Scientist: The target is a YxeA family protein from Lactobacillaceae: MRKWIYALVALIVVGLGFGWYQYEYGGQSYYTKITTKGERQVRTADNGDKYIDYQYKLPAYNKAGDKRTVDFNGNKERPLKRNAYLQLKVSRQKGVISWQAVTKGDVPAKATAKLDE

The starting design is a 73-residue minibinder: SLFKEFIKKILIKGIIFNTKMIEELEEEAKNEEIDEEKGIDKDYVKDHKRFLESNISILTTALKMVLEDLANQ

Structure prediction before any mutation:
Amino acid sequence: MRKWIYALVALIVVGLGFGWYQYEYGGQSYYTKITTKGERQVRTADNGDKYIDYQYKLPAYNKAGDKRTVDFNGNKERPLKRNAYLQLKVSRQKGVISWQAVTKGDVPAKATAKLDE
Amino acid sequence: SLFKEFIKKILIKGIIFNTKMIEELEEEAKNEEIDEEKGIDKDYVKDHKRFLESNISILTTALKMVLEDLANQ
Repeated sequence: MRKWIYALVALIVVGLGFGWYQYEYGGQSYYTKITTKGERQVRTADNGDKYIDYQYKLPAYNKAGDKRTVDFNGNKERPLKRNAYLQLKVSRQKGVISWQAVTKGDVPAKATAKLDE
Repeated sequence: SLFKEFIKKILIKGIIFNTKMIEELEEEAKNEEIDEEKGIDKDYVKDHKRFLESNISILTTALKMVLEDLANQ
């Protein structure tokens, strides 16, 4: 009997963990334009290898035109392409977790208006 | 019973699901490393993997207890 209670509790804990995970890493898309070369950094991987990355601190806008200053790494050994538009996945608690290059036409009009000023 | 079999099946499915999510996360991270048009935060990948591993550990412990109980019936 107690082992089955433990099993039900384990399922509840994992389920609540996924709810917390969605809260922590959920969010909305923001859009930015690469207007700088970024800040070159030498970083260390978990295995001790050195690699080059570029850090960006840029204005970003959601589809409503709301501004958020984002701070993220390109995670590439070259600077991101100048004047590229990015869609950013911005979590509530962790900031920018990923980015993807998009065409200008994919950027919401309110965001484009701000980014092209 | 149907209840005991149902709980056992959910535990197994949960472990498989979390394992598949780790495999997909690692593949996505590898593909984004070579794709110049995408990037993913490496600390996010590490934290997400740890979360999924914790889930697997919790569910595996529960499954072991359930299997032991069924074997002792």

Where do they meet?

Colleague: The binder's two helices lie along a largely hydrophobic target helix that presents W4, L8, L11, V14, F18 and Y21. The segment connecting the binder's helices forms backbone hydrogen bonds with target I97, W99 and A101, and with a target loop at N75 and K76. These structures and all the binding effects, however plausible, are computed rather than measured.

Scientist: With the starting design as our reference, would Y44→I be a step backward?

Colleague: No, the prediction is more like standing still. In the binder's second helix, tyrosine rests against target Y25 and I97. Isoleucine keeps both contacts and adds target K94, so the aromatic ring seems dispensable. We carry forward only improvements, so Y44 stays.

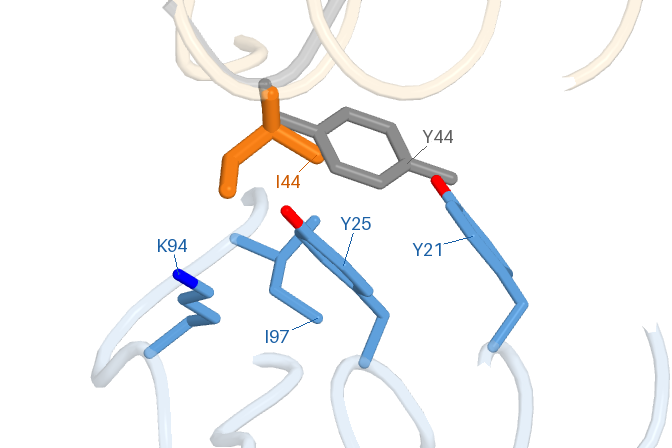
Y44→I with target Y21, Y25, K94 and I97, showing the old side chain in gray, the new one in orange and target residues in blue. Only one of the repeated predictions is pictured each time, with dashes for its possible hydrogen bonds; a bond that most other predictions lack is treated as absent in the text.

Scientist: Does L59→Y compromise binding relative to the reference?

Colleague: No, it's predicted to match it. This second-helix leucine touches target V14, while the larger tyrosine also reaches A10 and L11. Covering more of the target helix brings no clear benefit here.

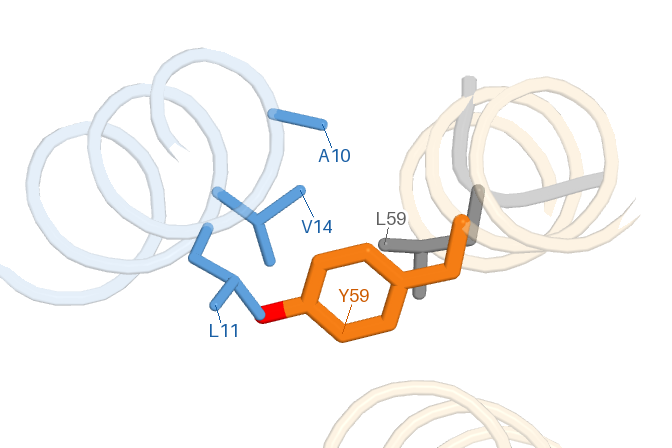
L59→Y with target A10, L11 and V14.

Scientist: True or false: the I10→Q mutant binds less tightly than the reference.

Colleague: False; it's predicted to bind more tightly. Both side chains meet target L11 from the first helix, so that contact doesn't explain the gain. Elsewhere, binder I7 and L59 pick up target L11, and binder D47 reaches target K94, while binder N18, Y44 and T61 lose target F18, Y25 and Y6, respectively. The polar glutamine may let the helices settle differently. This mutant becomes the reference.

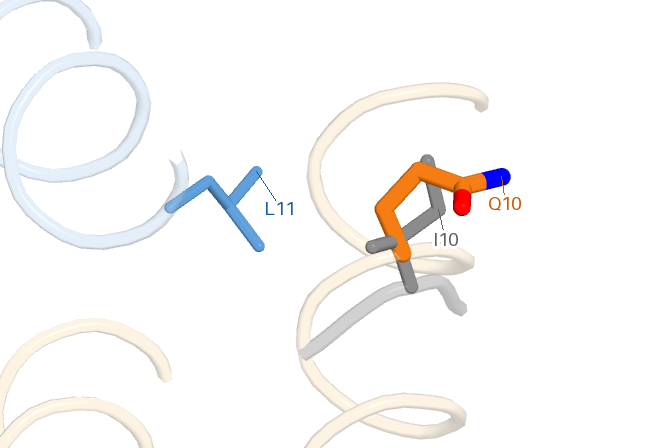
I10→Q beside target L11.

Scientist: Is binding better after E37→Q, or not?

Colleague: Not better; unchanged in the prediction. Either loop residue lies against target A101 and shares a backbone hydrogen bond with it, which doesn't require a negative charge.

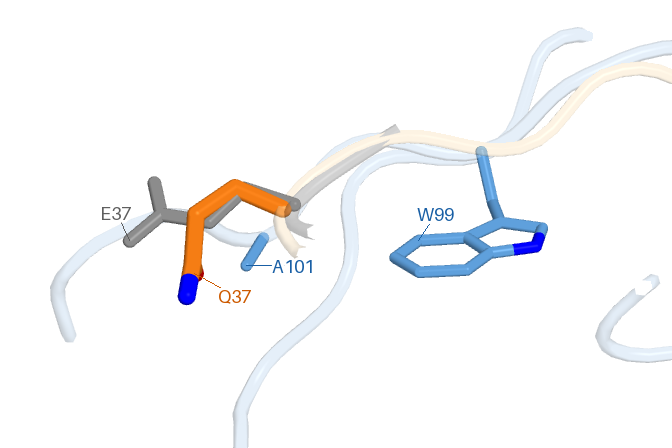
E37→Q with target W99 and A101.

Scientist: I'm worried K38→E might wreck binding. Should I be?

Colleague: No, it seems to leave predicted binding alone. This strand position keeps its backbone hydrogen bond to target K76 and its contact with Q100, despite the charge reversal.

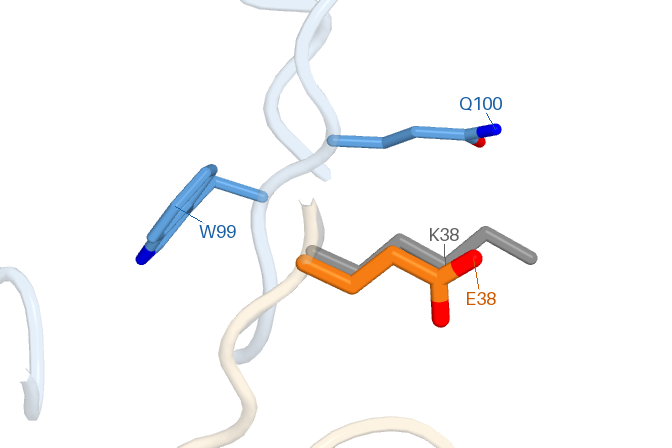
K38→E with target W99 and Q100.

Scientist: How does I40→E alter the way the binder recognises the target?

Colleague: Recognition is expected to be unchanged. Glutamate gives up isoleucine's contact with target S98, but the strand's backbone hydrogen bond to target N75 survives. That side-chain packing appears to contribute little.

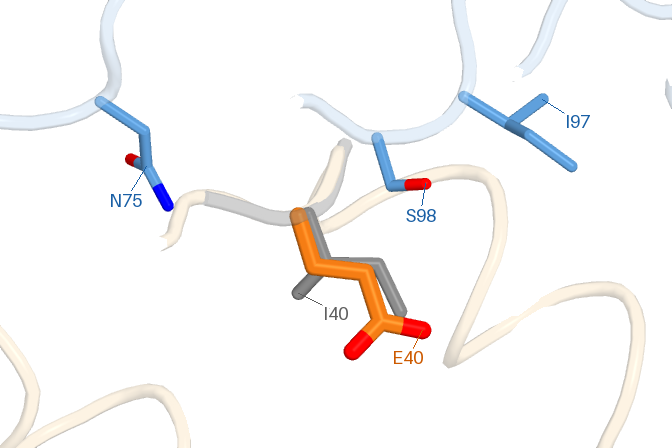
I40→E with target N75, I97 and S98.

Scientist: Would I7→F be a step backward for this binder?

Colleague: Yes, predicted binding worsens. From the first helix, isoleucine nestles among target W4, A7, L8 and L11, whereas phenylalanine retains only W4 and L8. Binder A62 also loses its packing against target A7, as does binder D47 against target K94. The rigid ring probably fits this space less well than a compact, branched chain. I7 stays.

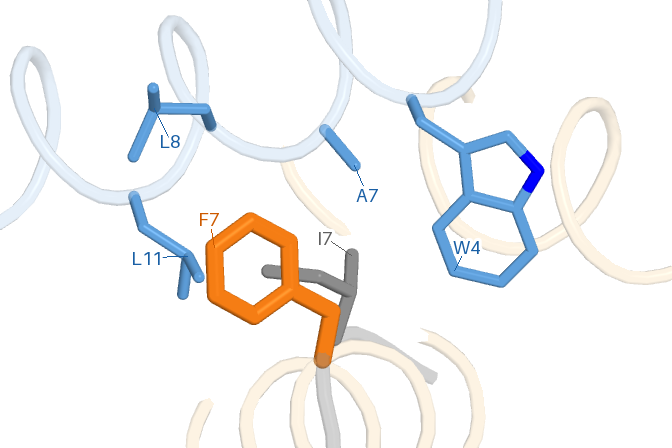
I7→F with target W4, A7, L8 and L11.

Scientist: Does D47→Q compromise binding?

Colleague: No, modelled binding matches the reference. The second-helix aspartate forms a salt bridge with target K94, while glutamine only grazes Y21, Y25 and K94. Water competes for charged groups, which may explain why the bridge is expendable.

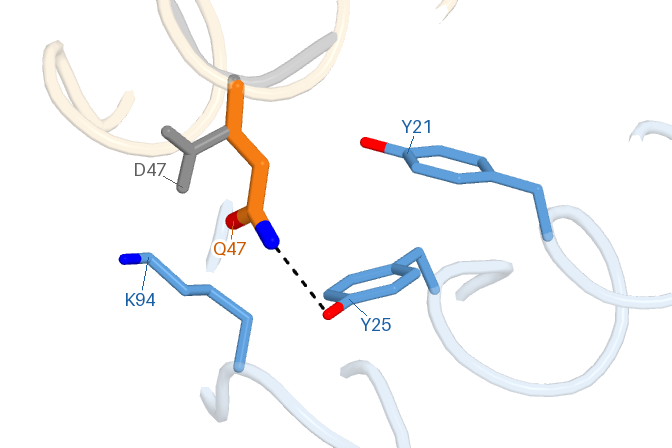
D47→Q with target Y21, Y25 and K94.

Scientist: True or false: the I40→N mutant binds less tightly than the reference.

Colleague: False; computed binding is roughly equal. Like glutamate, asparagine loses target S98 and preserves the backbone bond to N75. Both results suggest this strand position needn't be hydrophobic.

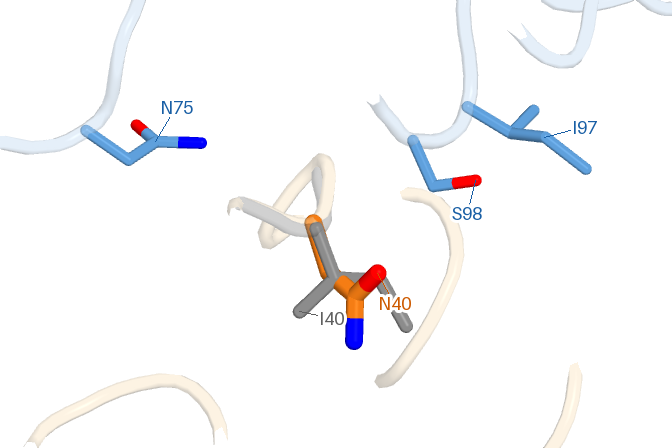
I40→N with target N75, I97 and S98.

Scientist: Is binding better after F51→I, or not?

Colleague: It's predicted to be worse. Phenylalanine extends from the second helix across target G17, F18 and Y21. Isoleucine reaches only Y21, and binder M21 loses touch with target F18. A flat ring may suit the opening left by the target's glycine, where a side chain branching near the backbone could sit awkwardly. F51 stays.

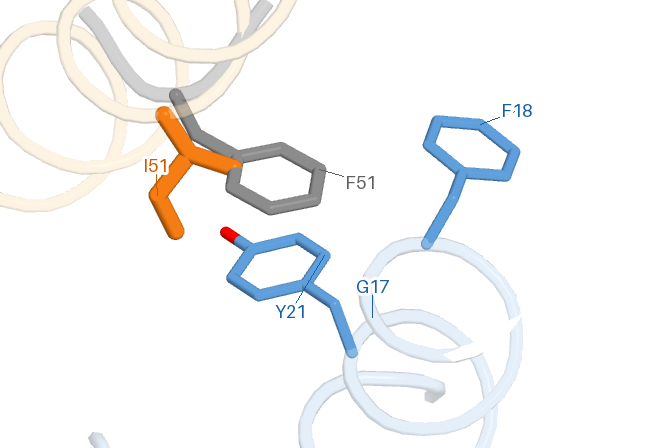
F51→I with target G17, F18 and Y21.

Scientist: Should I worry that E32→A might wreck binding?

Colleague: No, it's expected to enhance it. Both residues make a backbone hydrogen bond to target K76 from the end of the first helix, and binder M21 loses target F18, so the contacts don't explain the improvement. Alanine's preference for helices or the removal of a charge might help. The reference now carries I10→Q + E32→A.

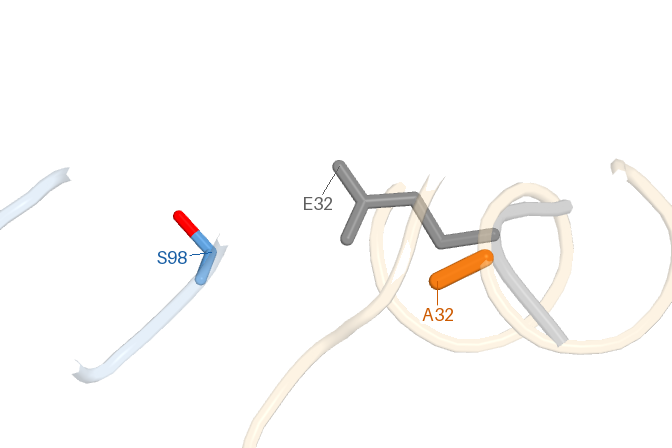
E32→A with target S98.

Scientist: How does F51→S alter recognition of the target?

Colleague: Predicted recognition is about the same. Serine gives up target G17, F18 and Y21 and finds no lasting partner, while binder D47 stops packing against target K94. However, binder Y44 gains a hydrogen bond to target Y21 and a contact with Y25, which may compensate. Losing the ring therefore isn't always costly, although serine and isoleucine are judged against different references.

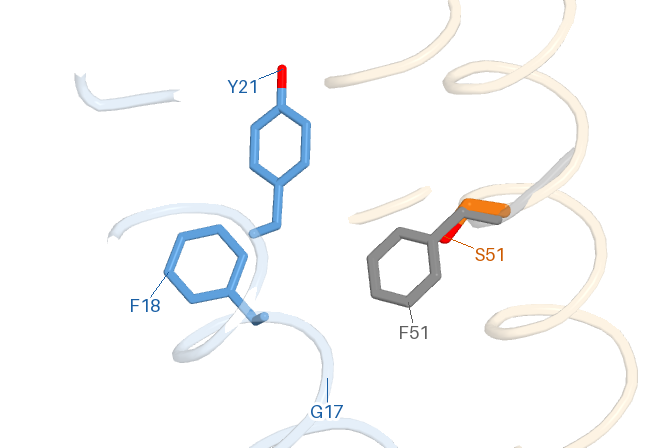
F51→S with target G17, F18 and Y21.

Scientist: Would F3→I be a step backward?

Colleague: No, predicted binding stands still. Near the start of the first helix, isoleucine sits against target W4, which phenylalanine only brushes. Binder E68 gains a salt bridge with target K3, and binder D69 trades its hydrogen bond to target W4 for bonds to the backbone of K3 and W4. Meanwhile, binder I7 loses target L11 and binder I58 loses target A10. These shifts may cancel out.

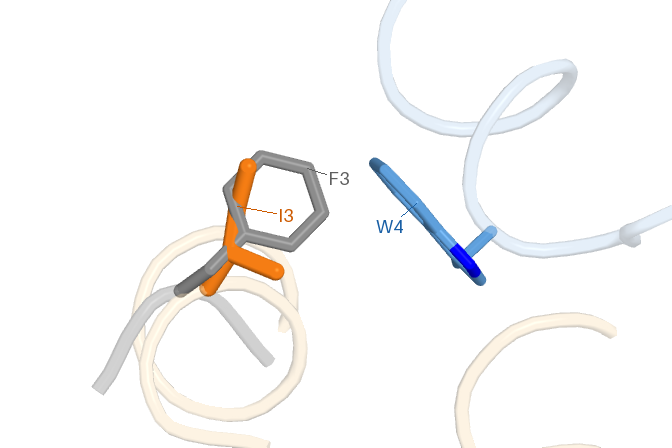
F3→I beside target W4.

Scientist: Does K8→S compromise binding relative to the reference?

Colleague: No, the two are predicted to match. This first-helix lysine hardly reaches target W4, and the same goes for serine, so there seems little to lose by shortening it.

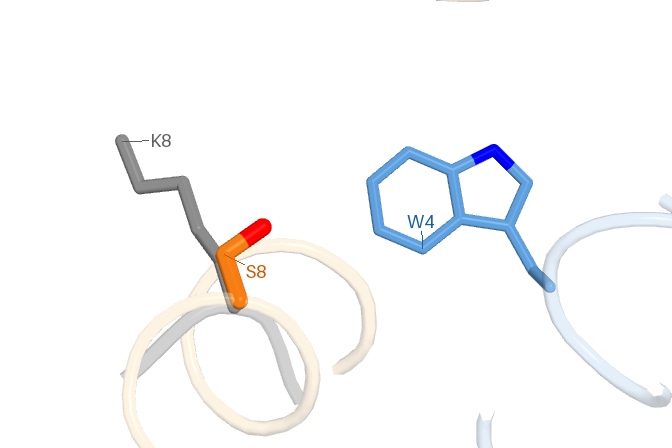
K8→S beside target W4.

Scientist: True or false: the D43→P mutant binds less tightly.

Colleague: False; expected binding is roughly equal. Both residues merely skim target K94. Proline often disrupts helices, but this position lies in the opening turn of the second helix, where it is usually easier to accommodate.

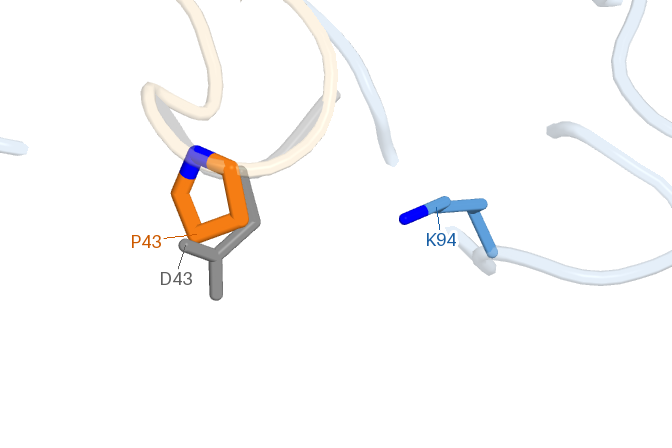
D43→P with target K94.

Scientist: Is binding better after K8→L, or not?

Colleague: Better, yes, according to the prediction. Leucine turns lysine's glancing contact with target W4 into proper packing. Since serine also removes the charge without helping, the likely benefit is hydrophobic surface against the tryptophan ring. The reference becomes I10→Q + E32→A + K8→L.

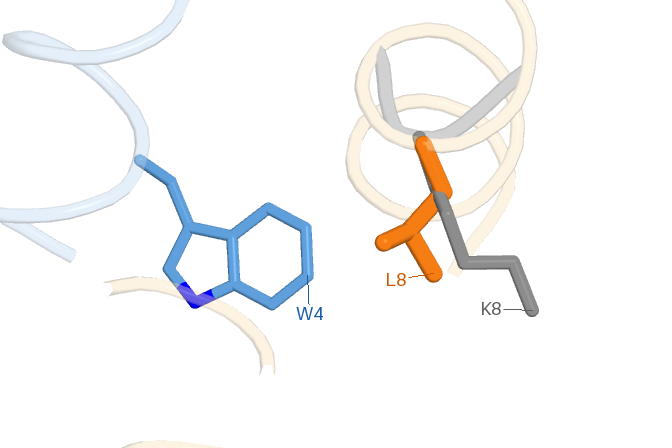
K8→L beside target W4.

Scientist: I'm worried I58→V might wreck binding. Should I be?

Colleague: No, it's predicted to leave binding alone. This second-helix isoleucine spans target A10 and V14. Valine, one carbon smaller, holds on to V14 alone, suggesting that the A10 contact is a minor one.

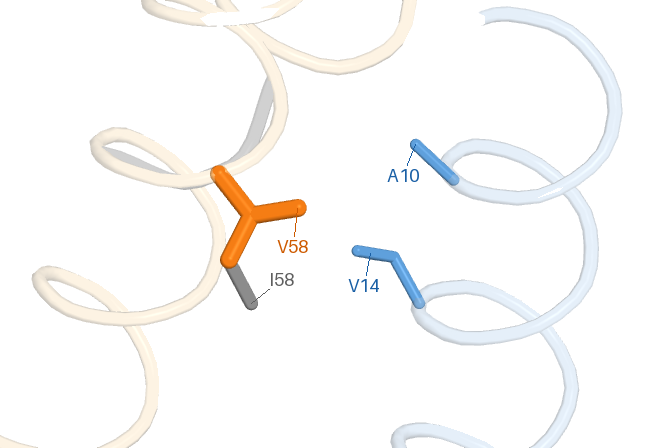
I58→V with target A10 and V14.

Scientist: How does A32→K alter recognition?

Colleague: Modelled recognition is unchanged. The backbone bond to target K76 persists, and neighbouring binder E33 adds its own. With lysine doing as well as alanine, the earlier gain may owe more to removing glutamate than to having a small side chain. A32 stays.

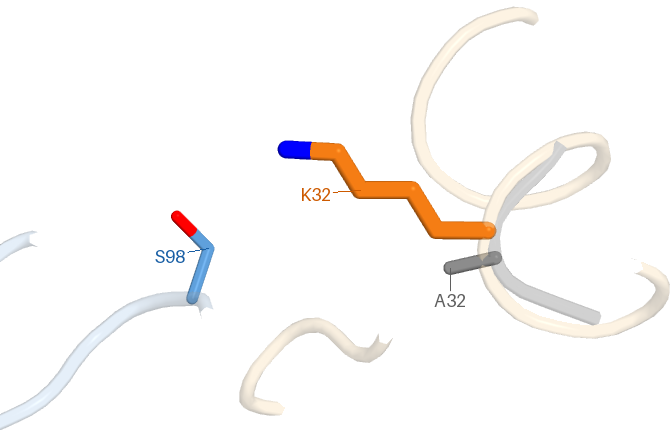
A32→K with target S98.

Scientist: Would K4→M be a step backward for this binder?

Colleague: Yes, binding is predicted to worsen. Both residues lie against target W4 from the first helix, so the contacts offer no clear cause. Lysine's positive charge might interact favorably with the aromatic ring, which methionine couldn't reproduce. K4 stays.

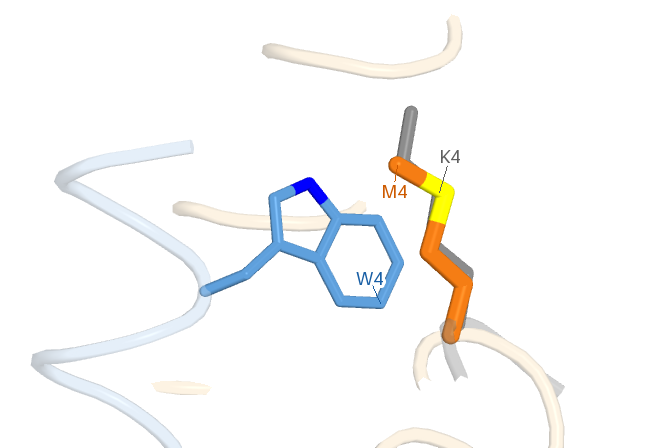
K4→M beside target W4.

Scientist: Which design is best overall?

Colleague: The one with K8→L + I10→Q + E32→A. Its predicted binding is far better than the starting design's, and its interface is modelled with confidence.

Its sequence is: SLFKEFILKQLIKGIIFNTKMIEELEEEAKNAEIDEEKGIDKDYVKDHKRFLESNISILTTALKMVLEDLANQ

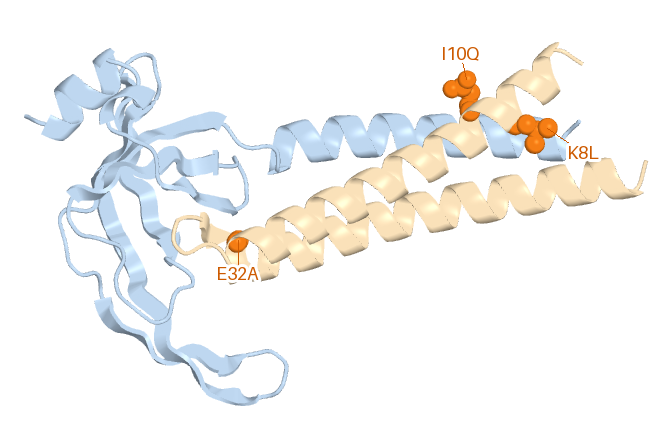
The whole final complex, with the target in pale blue, the binder in pale orange and side chains that differ from the start as orange spheres.

Scientist: So what does this target want from a binder?

Colleague: The predictions favor well-fitted hydrophobic cover along its helix. Binder F3, I7, L8, V66 and L70 gather around target W4, joined by K4 and a hydrogen bond from D69. Further along, binder L11 and L59 meet target L11, binder I58 and L59 cover target V14, and binder F17, H48 and F51 share the patch around target F18 and Y21.

In the connecting segment, they favor backbone pairing, with binder positions 37, 39 and 41 bonded to target A101, W99 and I97. Side chains seem to matter less there, since positions 37, 38 and 40 accept the polar replacements tried.

Where the choice does matter, the predictions favor leucine at binder position 8, glutamine over isoleucine at 10, and alanine or lysine over glutamate at 32. They argue against methionine in place of lysine at 4, phenylalanine in place of the compact isoleucine at 7, and isoleucine at 51, where either phenylalanine or serine can serve.